Biochemist: How does the starting design, an 80-residue minibinder, sit on its target, ribosomal RNA large subunit methyltransferase H from Coriobacteriia?

The target sequence is: MKFTVVAVGKLKERFWVDACAEYLKRLQPYAKTQVREIADIDPRKAGGVDGARDKEGTAICAEIEKLGADTHVVLLAIDGKERSSEGLSKRLDNLMLQGKSNFAFVIGGSDGVSDEVRKRANELLSFGPITLPHNLARVVLLEQLYRSQKISHGEPYHK

The starting binder is: DEITDDEVEKLMSALIRAMLIFGFDAIWADKKLHKALVKAVSTGKQEDYRELFKQAYKFILANGVPISEEVDNILKKAQQ

This is the structural model for those sequences.
């Protein structure tokens, strides 16, 4: 099973880098997990926010294409389905029973994602009604993926 | 009396370790901590970090999260 996080922007603080690295390490027994960073585009250089969003969307979709046509794409979006940790775990298990083994999780830039990305997404996932800053969103996603695997395997969390 | 960038890094690392122990669902269930976390990360302002670390300390004490003496001293400083 493979998880790919496609995320716009860089981690801006050492504690974000360290948190993400720790969860990536903890995910290793359960899934090959990787992060693909997409360059955030300066709206001033892209003809405004819409142009920046479109350029980011093209790059996101290009990264998804490299993963293979059978990749199940989950877009993080405030209007997506809210799932408990148990609910996310059950959803991933059901998708694996359907033969899905490659998953991409998309975190857009501060202005969201293009229609192209939304159309490519197989489903939308929400972490609640409050928009998370994208560095925090990446940490939360990796933690929730790790938690989903602990639940799926009937294993306790760390101390 | 200001929280330095180094102290912010240490406190954020401790909070992330608490998330590792209790999961993000426990953090999100504490609405004051959740709101304070999002605001401090979004603004970067000293007053928002002070509020975050006030709420984080309450969470740590209520749940018995292990912290170093150094982190405890910084958290106590942030309460003033």
């Amino acid at each position: 099973m493979k998880f790919t996080v496609v995320a716009v922007g860089k981690l801006k603080e050492r504690f974000w880098v360290d948190a993400c690295a720790e969860y990536l390490k903890r995910l290793q027994p359960y899934a090959k997990t990787q992060v693909r960073e997409i360059a955030d585009i300066d709206p001033r250089k892209a003809g405004g926010v819409d142009g920046a969003r479109d350029k980011e969307g093209t790059a996101i979709c290009a990264e998804i294409e490299k993963l293979g046509a059978d990749t199940h794409v989950v877009l993080l979006a405030i209007d997506g389905k809210e799932r408990s940790s148990e609910g996310l775990s059950k959803r991933l298990d059901n998708l694996m029973l359907q033969g899905k083994s490659n998953f991409a999780f998309v975190i857009g830039g501060s202005d969201g994602v293009s229609d192209e990305v939304r159309k490519r997404a197989n489903e939308l996932l929400s972490f609640g009604p409050i928009t998370l800053p994208h560095n925090l969103a990446r940490v939360v996603l990796l933690e929730q993926l790790y938690r989903s695997q602990k639940i799926s395997h009937g294993e306790p969390y760390h101390k | 009396d200001e929280i330095t960038d180094d102290e912010v890094e240490k406190l954020m690392s401790a909070l992330i370790r608490a998330m590792l122990i209790f999961g993000f669902d426990a953090i999100w269930a504490d609405k004051k901590l959740h709101k304070a976390l999002v605001k401090a990360v979004s603004t970067g302002k000293q007053e928002d970090y002070r509020e975050l670390f006030k709420q984080a300390y309450k969470f740590i004490l209520a749940n018995g999260v292990p912290i170093s003496e150094e982190v405890d001293n910084i958290l106590k400083k942030a309460q003033q």

Structural biologist: Every structure here is predicted, and every verdict on binding is computed from those models rather than measured. The binder's first helix lays Met12, Ile16 and Leu20 along a target helix bearing Phe15, Trp16, Ala19 and Tyr23. In its second helix, Phe24 rests on target Val140, Asp25 hydrogen-bonds to target Ser85, and Trp28 meets target Leu132 and the Phe127 backbone. Its third helix sets Leu37, Val38 and Val41 against a hydrophobic patch formed by target Leu136, Ile130, Pro133 and Trp16.

Biochemist: What happens in the first trial, with Asp25→Leu in the binder?

Structural biologist: It is expected to reduce affinity greatly. Leucine cannot make the aspartate's hydrogen bond to target Ser85, and the variant has no reliably predicted binding mode. This spot probably needs a polar partner. The starting design remains the parent, the best so far, on which each trial builds.

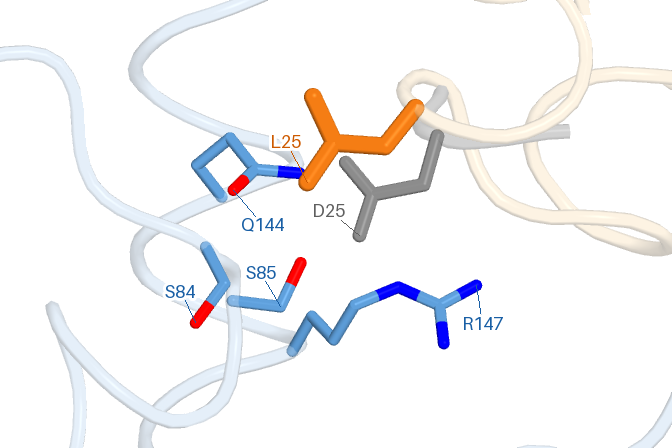
Binder Asp25→Leu, with the old side chain gray, the new one orange, and target Ser84, Ser85, Gln144 and Arg147 blue. Here and below, any dashes link polar atoms that lie close in one sampled model; the text follows the consensus of the predictions, so the two can differ.

Biochemist: And Leu37→Phe, in the third helix?

Structural biologist: Lower affinity is expected. Leucine lies against target Leu136, whereas with phenylalanine the binder's placement becomes uncertain. Both are hydrophobic, so the rigid ring may simply be the wrong shape.

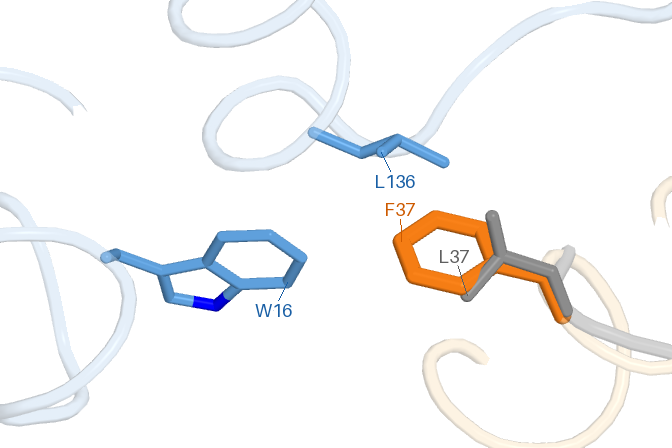
Binder Leu37→Phe, overlaid on the parent's pose, near target Trp16 and Leu136.

Biochemist: What about Pro66→Glu?

Structural biologist: Predicted affinity is essentially unchanged, and the parent stays. Neither residue makes a consistent target contact from this binder loop, which may explain the indifference.

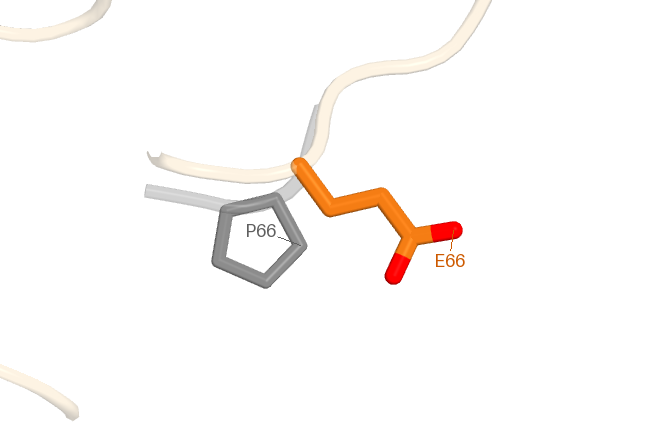
Binder Pro66→Glu, with no target residue near enough to draw.

Biochemist: How does Met12→Asn fare in the first helix?

Structural biologist: A large drop in affinity is expected. Methionine nestles against the rings of target Phe15 and Trp16, and with asparagine no dependable complex emerges. A short, polar amide is presumably a poor cover for that aromatic surface.

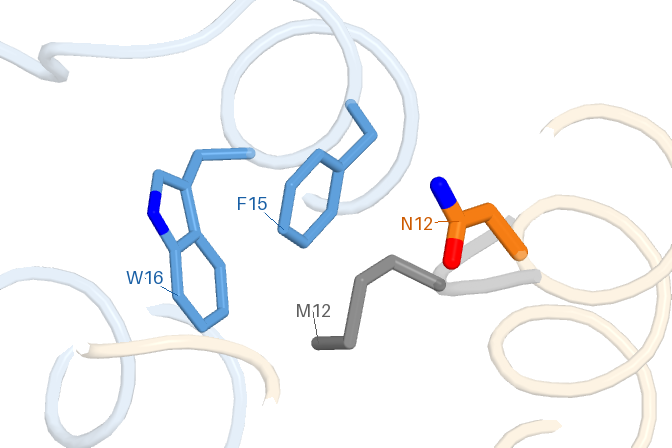
Binder Met12→Asn beside target Phe15 and Trp16.

Biochemist: What comes of combining Leu20→His, Phe24→His, Leu37→Trp and Ser42→Met?

Structural biologist: Together they are expected to reduce affinity sharply. In the parent, Leu20 contacts target Glu22, Tyr23, Arg26 and His158, Phe24 and Leu37 cover target Val140 and Leu136, and Ser42 grazes target Pro133. The variant cannot be placed with confidence. More polar histidines and a bulky tryptophan could disturb the packing, but no single mutation can be blamed.

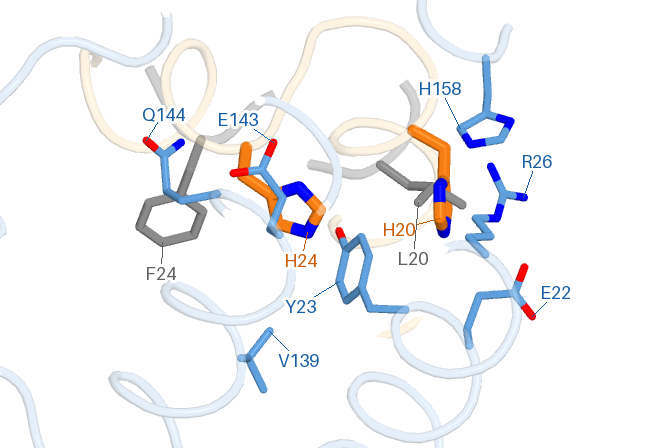
Binder Leu20→His and Phe24→His, overlaid on the parent's pose, near target residues including Tyr23, Arg26 and Glu143.

Biochemist: And Gly23→Ile, in the loop after the first helix?

Structural biologist: That is expected to reduce affinity. Glycine only brushes target Glu143 and Arg147, so its contacts explain little, and the isoleucine variant has no clear pose. Perhaps the turn needs glycine's flexibility or lacks room for a branched side chain.

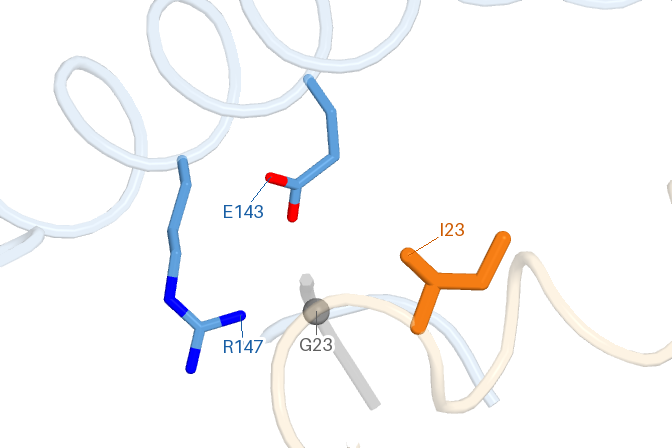
Binder Gly23→Ile, superimposed on the parent's pose, beside target Glu143 and Arg147.

Biochemist: What does Ile16→Leu do?

Structural biologist: It is expected to enhance affinity, and this variant becomes the parent. Isoleucine touches target Phe15 and Ala19; leucine keeps both and adds target Trp16. Moving the branch point farther from the backbone seems to improve the fit, and leucine also generally suits helices better.

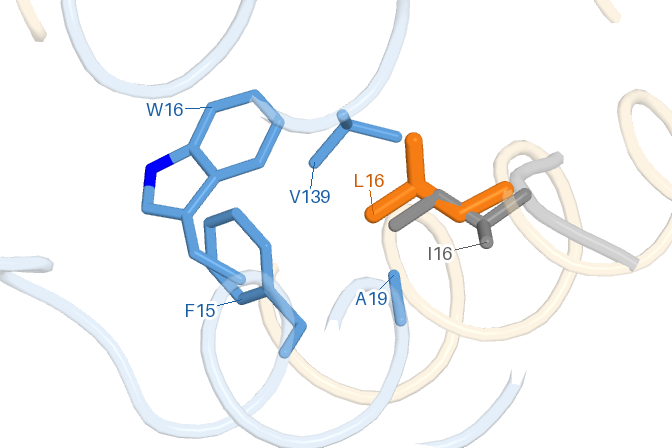
Binder Ile16→Leu among target Phe15, Trp16, Ala19 and Val139.

Biochemist: And Leu16→Thr at the same position?

Structural biologist: Affinity is expected to fall, so leucine stays. Threonine retains target Ala19 but loses Phe15 and Trp16. It is probably too short and polar to pack well against those rings.

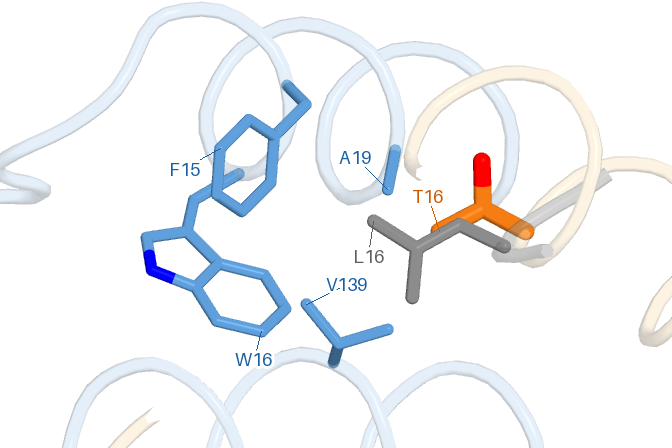
Binder Leu16→Thr among target Phe15, Trp16, Ala19 and Val139.

Biochemist: How about Met12→Asp?

Structural biologist: This mutation is expected to reduce affinity substantially. The parent's methionine leans on target Phe15, while the aspartate variant finds no convincing orientation. As with asparagine, lost hydrophobic packing is a likely cause, perhaps compounded by the cost of burying a charge.

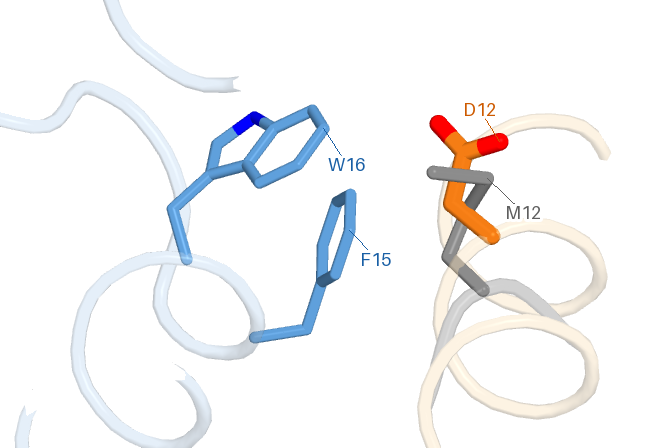
Binder Met12→Asp beside target Phe15 and Trp16.

Biochemist: What is the outcome for Leu37→Val?

Structural biologist: Much weaker binding is predicted. Leucine reaches target Leu136, but with valine the arrangement of the complex is in doubt. Valine is shorter and less favorable in a helix. Taken with phenylalanine, this suggests the position needs leucine's shape as well as its hydrophobicity.

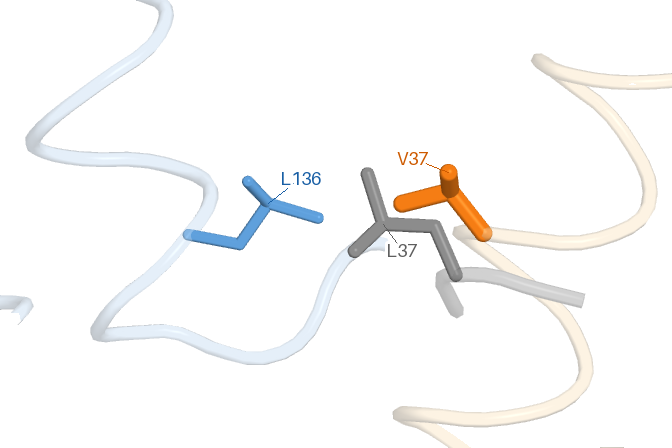
Binder Leu37→Val next to target Leu136.

Biochemist: And Trp28→Lys, in the second helix?

Structural biologist: Enhanced affinity is expected, so Lys28 is carried forward. The parent's tryptophan sits against target Leu132, whereas lysine forms a salt bridge with target Glu82. Elsewhere, binder Met19 gains packing with target Val140, and backbone hydrogen bonds appear from binder Leu16 to target Tyr23 and binder Met19 to target Arg147. A long, positive side chain seems to suit the acidic loop residue, and it may let the first helix settle closer.

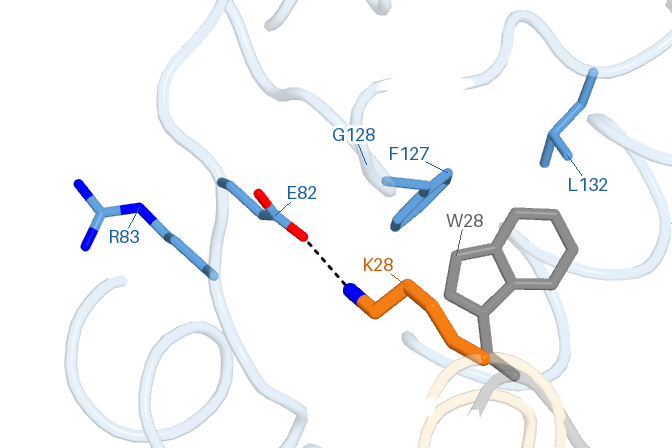
Binder Trp28→Lys with target Glu82, Arg83, Phe127, Gly128 and Leu132.

Biochemist: What about Leu75→Phe, in the fifth helix?

Structural biologist: It is expected to enhance affinity and joins the parent. Neither residue has a lasting contact with the target. Elsewhere, binder Asp25 gains a hydrogen bond to target Gln144, while binder Leu16 loses its backbone bond to target Tyr23 and binder Met19 loses contact with target Val139 and Glu143. The binder's own packing may shift, but these mixed changes do not clearly explain the gain.

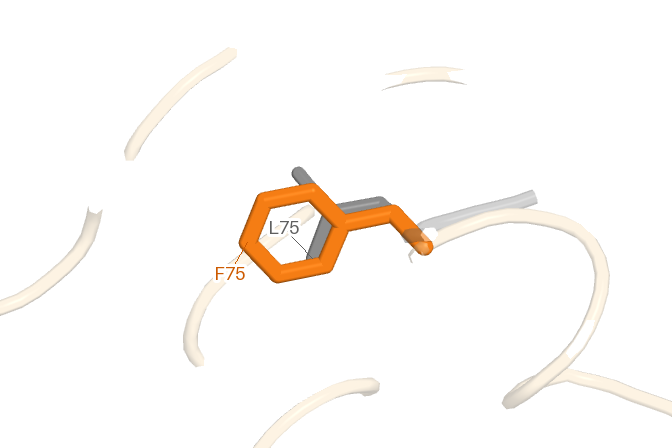
Binder Leu75→Phe, with no target residue close enough to show.

Biochemist: How do Met12→Val, Gly23→Glu, Phe24→Lys and Asp25→His fare together?

Structural biologist: They are expected to reduce affinity greatly. The parent's Met12 covers target Phe15 and Trp16, its Gly23 skims target Glu143 and Arg147, its Phe24 lies on target Leu132 and Val140, and its Asp25 bonds to target Ser85 and Gln144. No trustworthy pose emerges for the variant. Both packing and hydrogen bonding may suffer, though the individual effects cannot be separated.

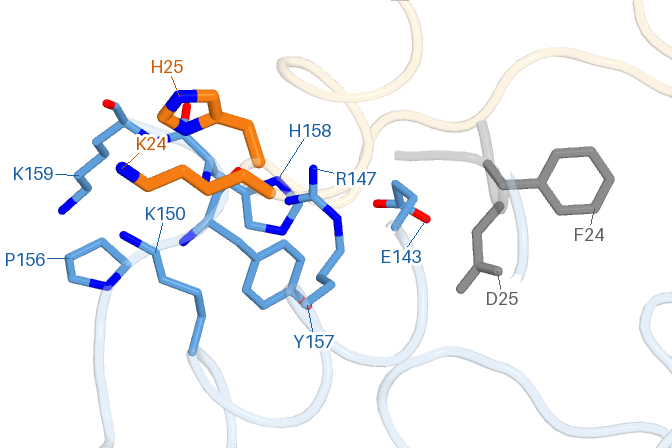
Binder Phe24→Lys and Asp25→His, overlaid on the parent's pose, near target residues including Glu143, Arg147, Lys150 and Lys159.

Biochemist: And how do Asp1→Ser, Leu16→Met, Phe22→Glu and Lys35→Ile fare together?

Structural biologist: This set is expected to enhance affinity, and all four pass into the parent. Binder Phe22 only grazes target Arg147, whereas Glu22 forms a salt bridge with target Lys159. Binder Met16 keeps target Trp16 and Ala19 but gives up Phe15. Before and after, binder position 35 scarcely reaches target Ile130, and position 1 has no stable contact. The new charge pair is a plausible contributor, but no variant isolates it.

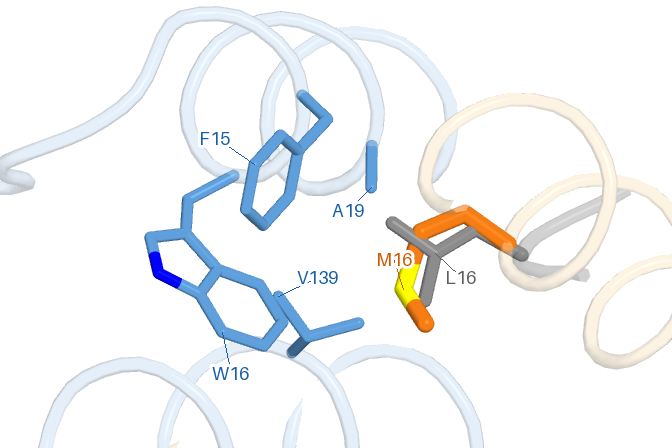
Binder Leu16→Met among target Phe15, Trp16, Ala19 and Val139.

Biochemist: What does Phe24→Tyr do?

Structural biologist: Expected affinity stays about level, so the parent keeps phenylalanine. Tyrosine preserves the contact with target Val140 and the backbone hydrogen bond to Glu143, while trading packing on target Leu132 for Glu143 and Gln144. Binder Leu20 gains target Glu22, but binder Met19 loses target Val140 and binder Asp25 loses target Ser84. The gains and losses may cancel.

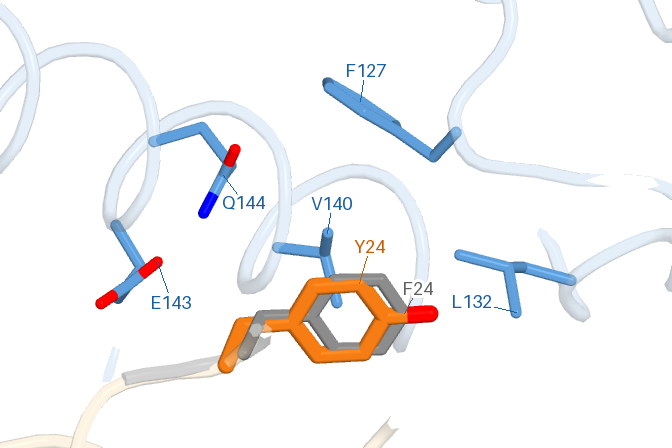
Binder Phe24→Tyr with target Phe127, Leu132, Val140, Glu143 and Gln144.

Biochemist: And Met19→Asn, in the first helix?

Structural biologist: A steep loss of affinity is expected, and the parent stands. Methionine stretches across target Val140 and Glu143, while the asparagine variant cannot be positioned reliably. The amide likely lacks the reach and nonpolar surface for that packing.

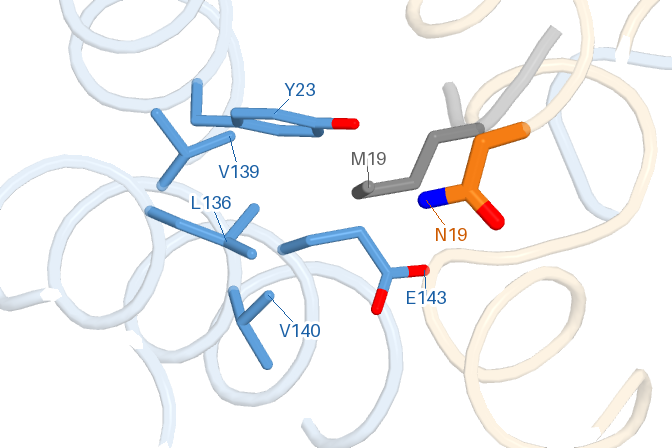
Binder Met19→Asn, superimposed on the parent's pose, near target Tyr23, Leu136, Val139, Val140 and Glu143.

Biochemist: Which design ranks highest overall?

Structural biologist: The current parent, with this sequence: SEITDDEVEKLMSALMRAMLIEGFDAIKADKKLHIALVKAVSTGKQEDYRELFKQAYKFILANGVPISEEVDNIFKKAQQ

Relative to the start, it carries Asp1→Ser, Ile16→Met, Phe22→Glu, Trp28→Lys, Lys35→Ile and Leu75→Phe. Together these are expected to enhance affinity greatly, and the interface is confidently predicted.

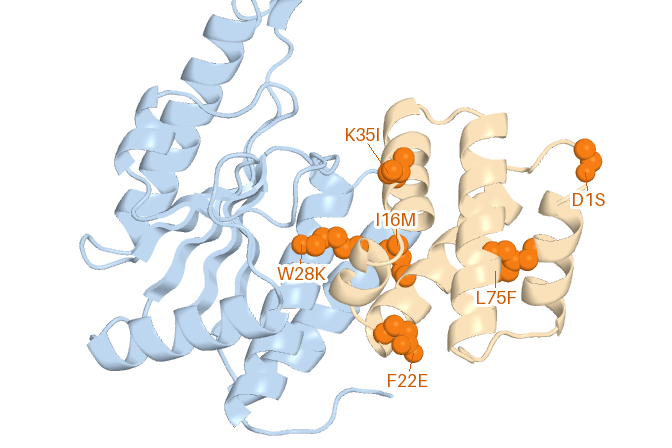
The whole final complex, with the target pale blue, the binder pale orange, and side chains that differ from the start as orange spheres.

Biochemist: So what does this target want from a binder?

Structural biologist: The predictions favor well-fitted hydrophobic side chains at the center. That means binder Met12 against target Phe15 and Trp16, and leucine at binder position 16 against target Trp16 and Ala19, or methionine, though that is supported only in combination. They also favor binder Met19 and an aromatic ring at position 24 over target Val140, and binder Leu37 on target Leu136.

Around that center they favor matched polar partners: binder Asp25 for target Ser85 and Gln144, binder Lys28 for target Glu82 and, less certainly, binder Glu22 for target Lys159. Binder Phe75 appears to help indirectly. In the binder, they argue against short polar residues at 12, 16 and 19, leucine at 25, valine or phenylalanine at 37, and isoleucine in place of the loop glycine at 23.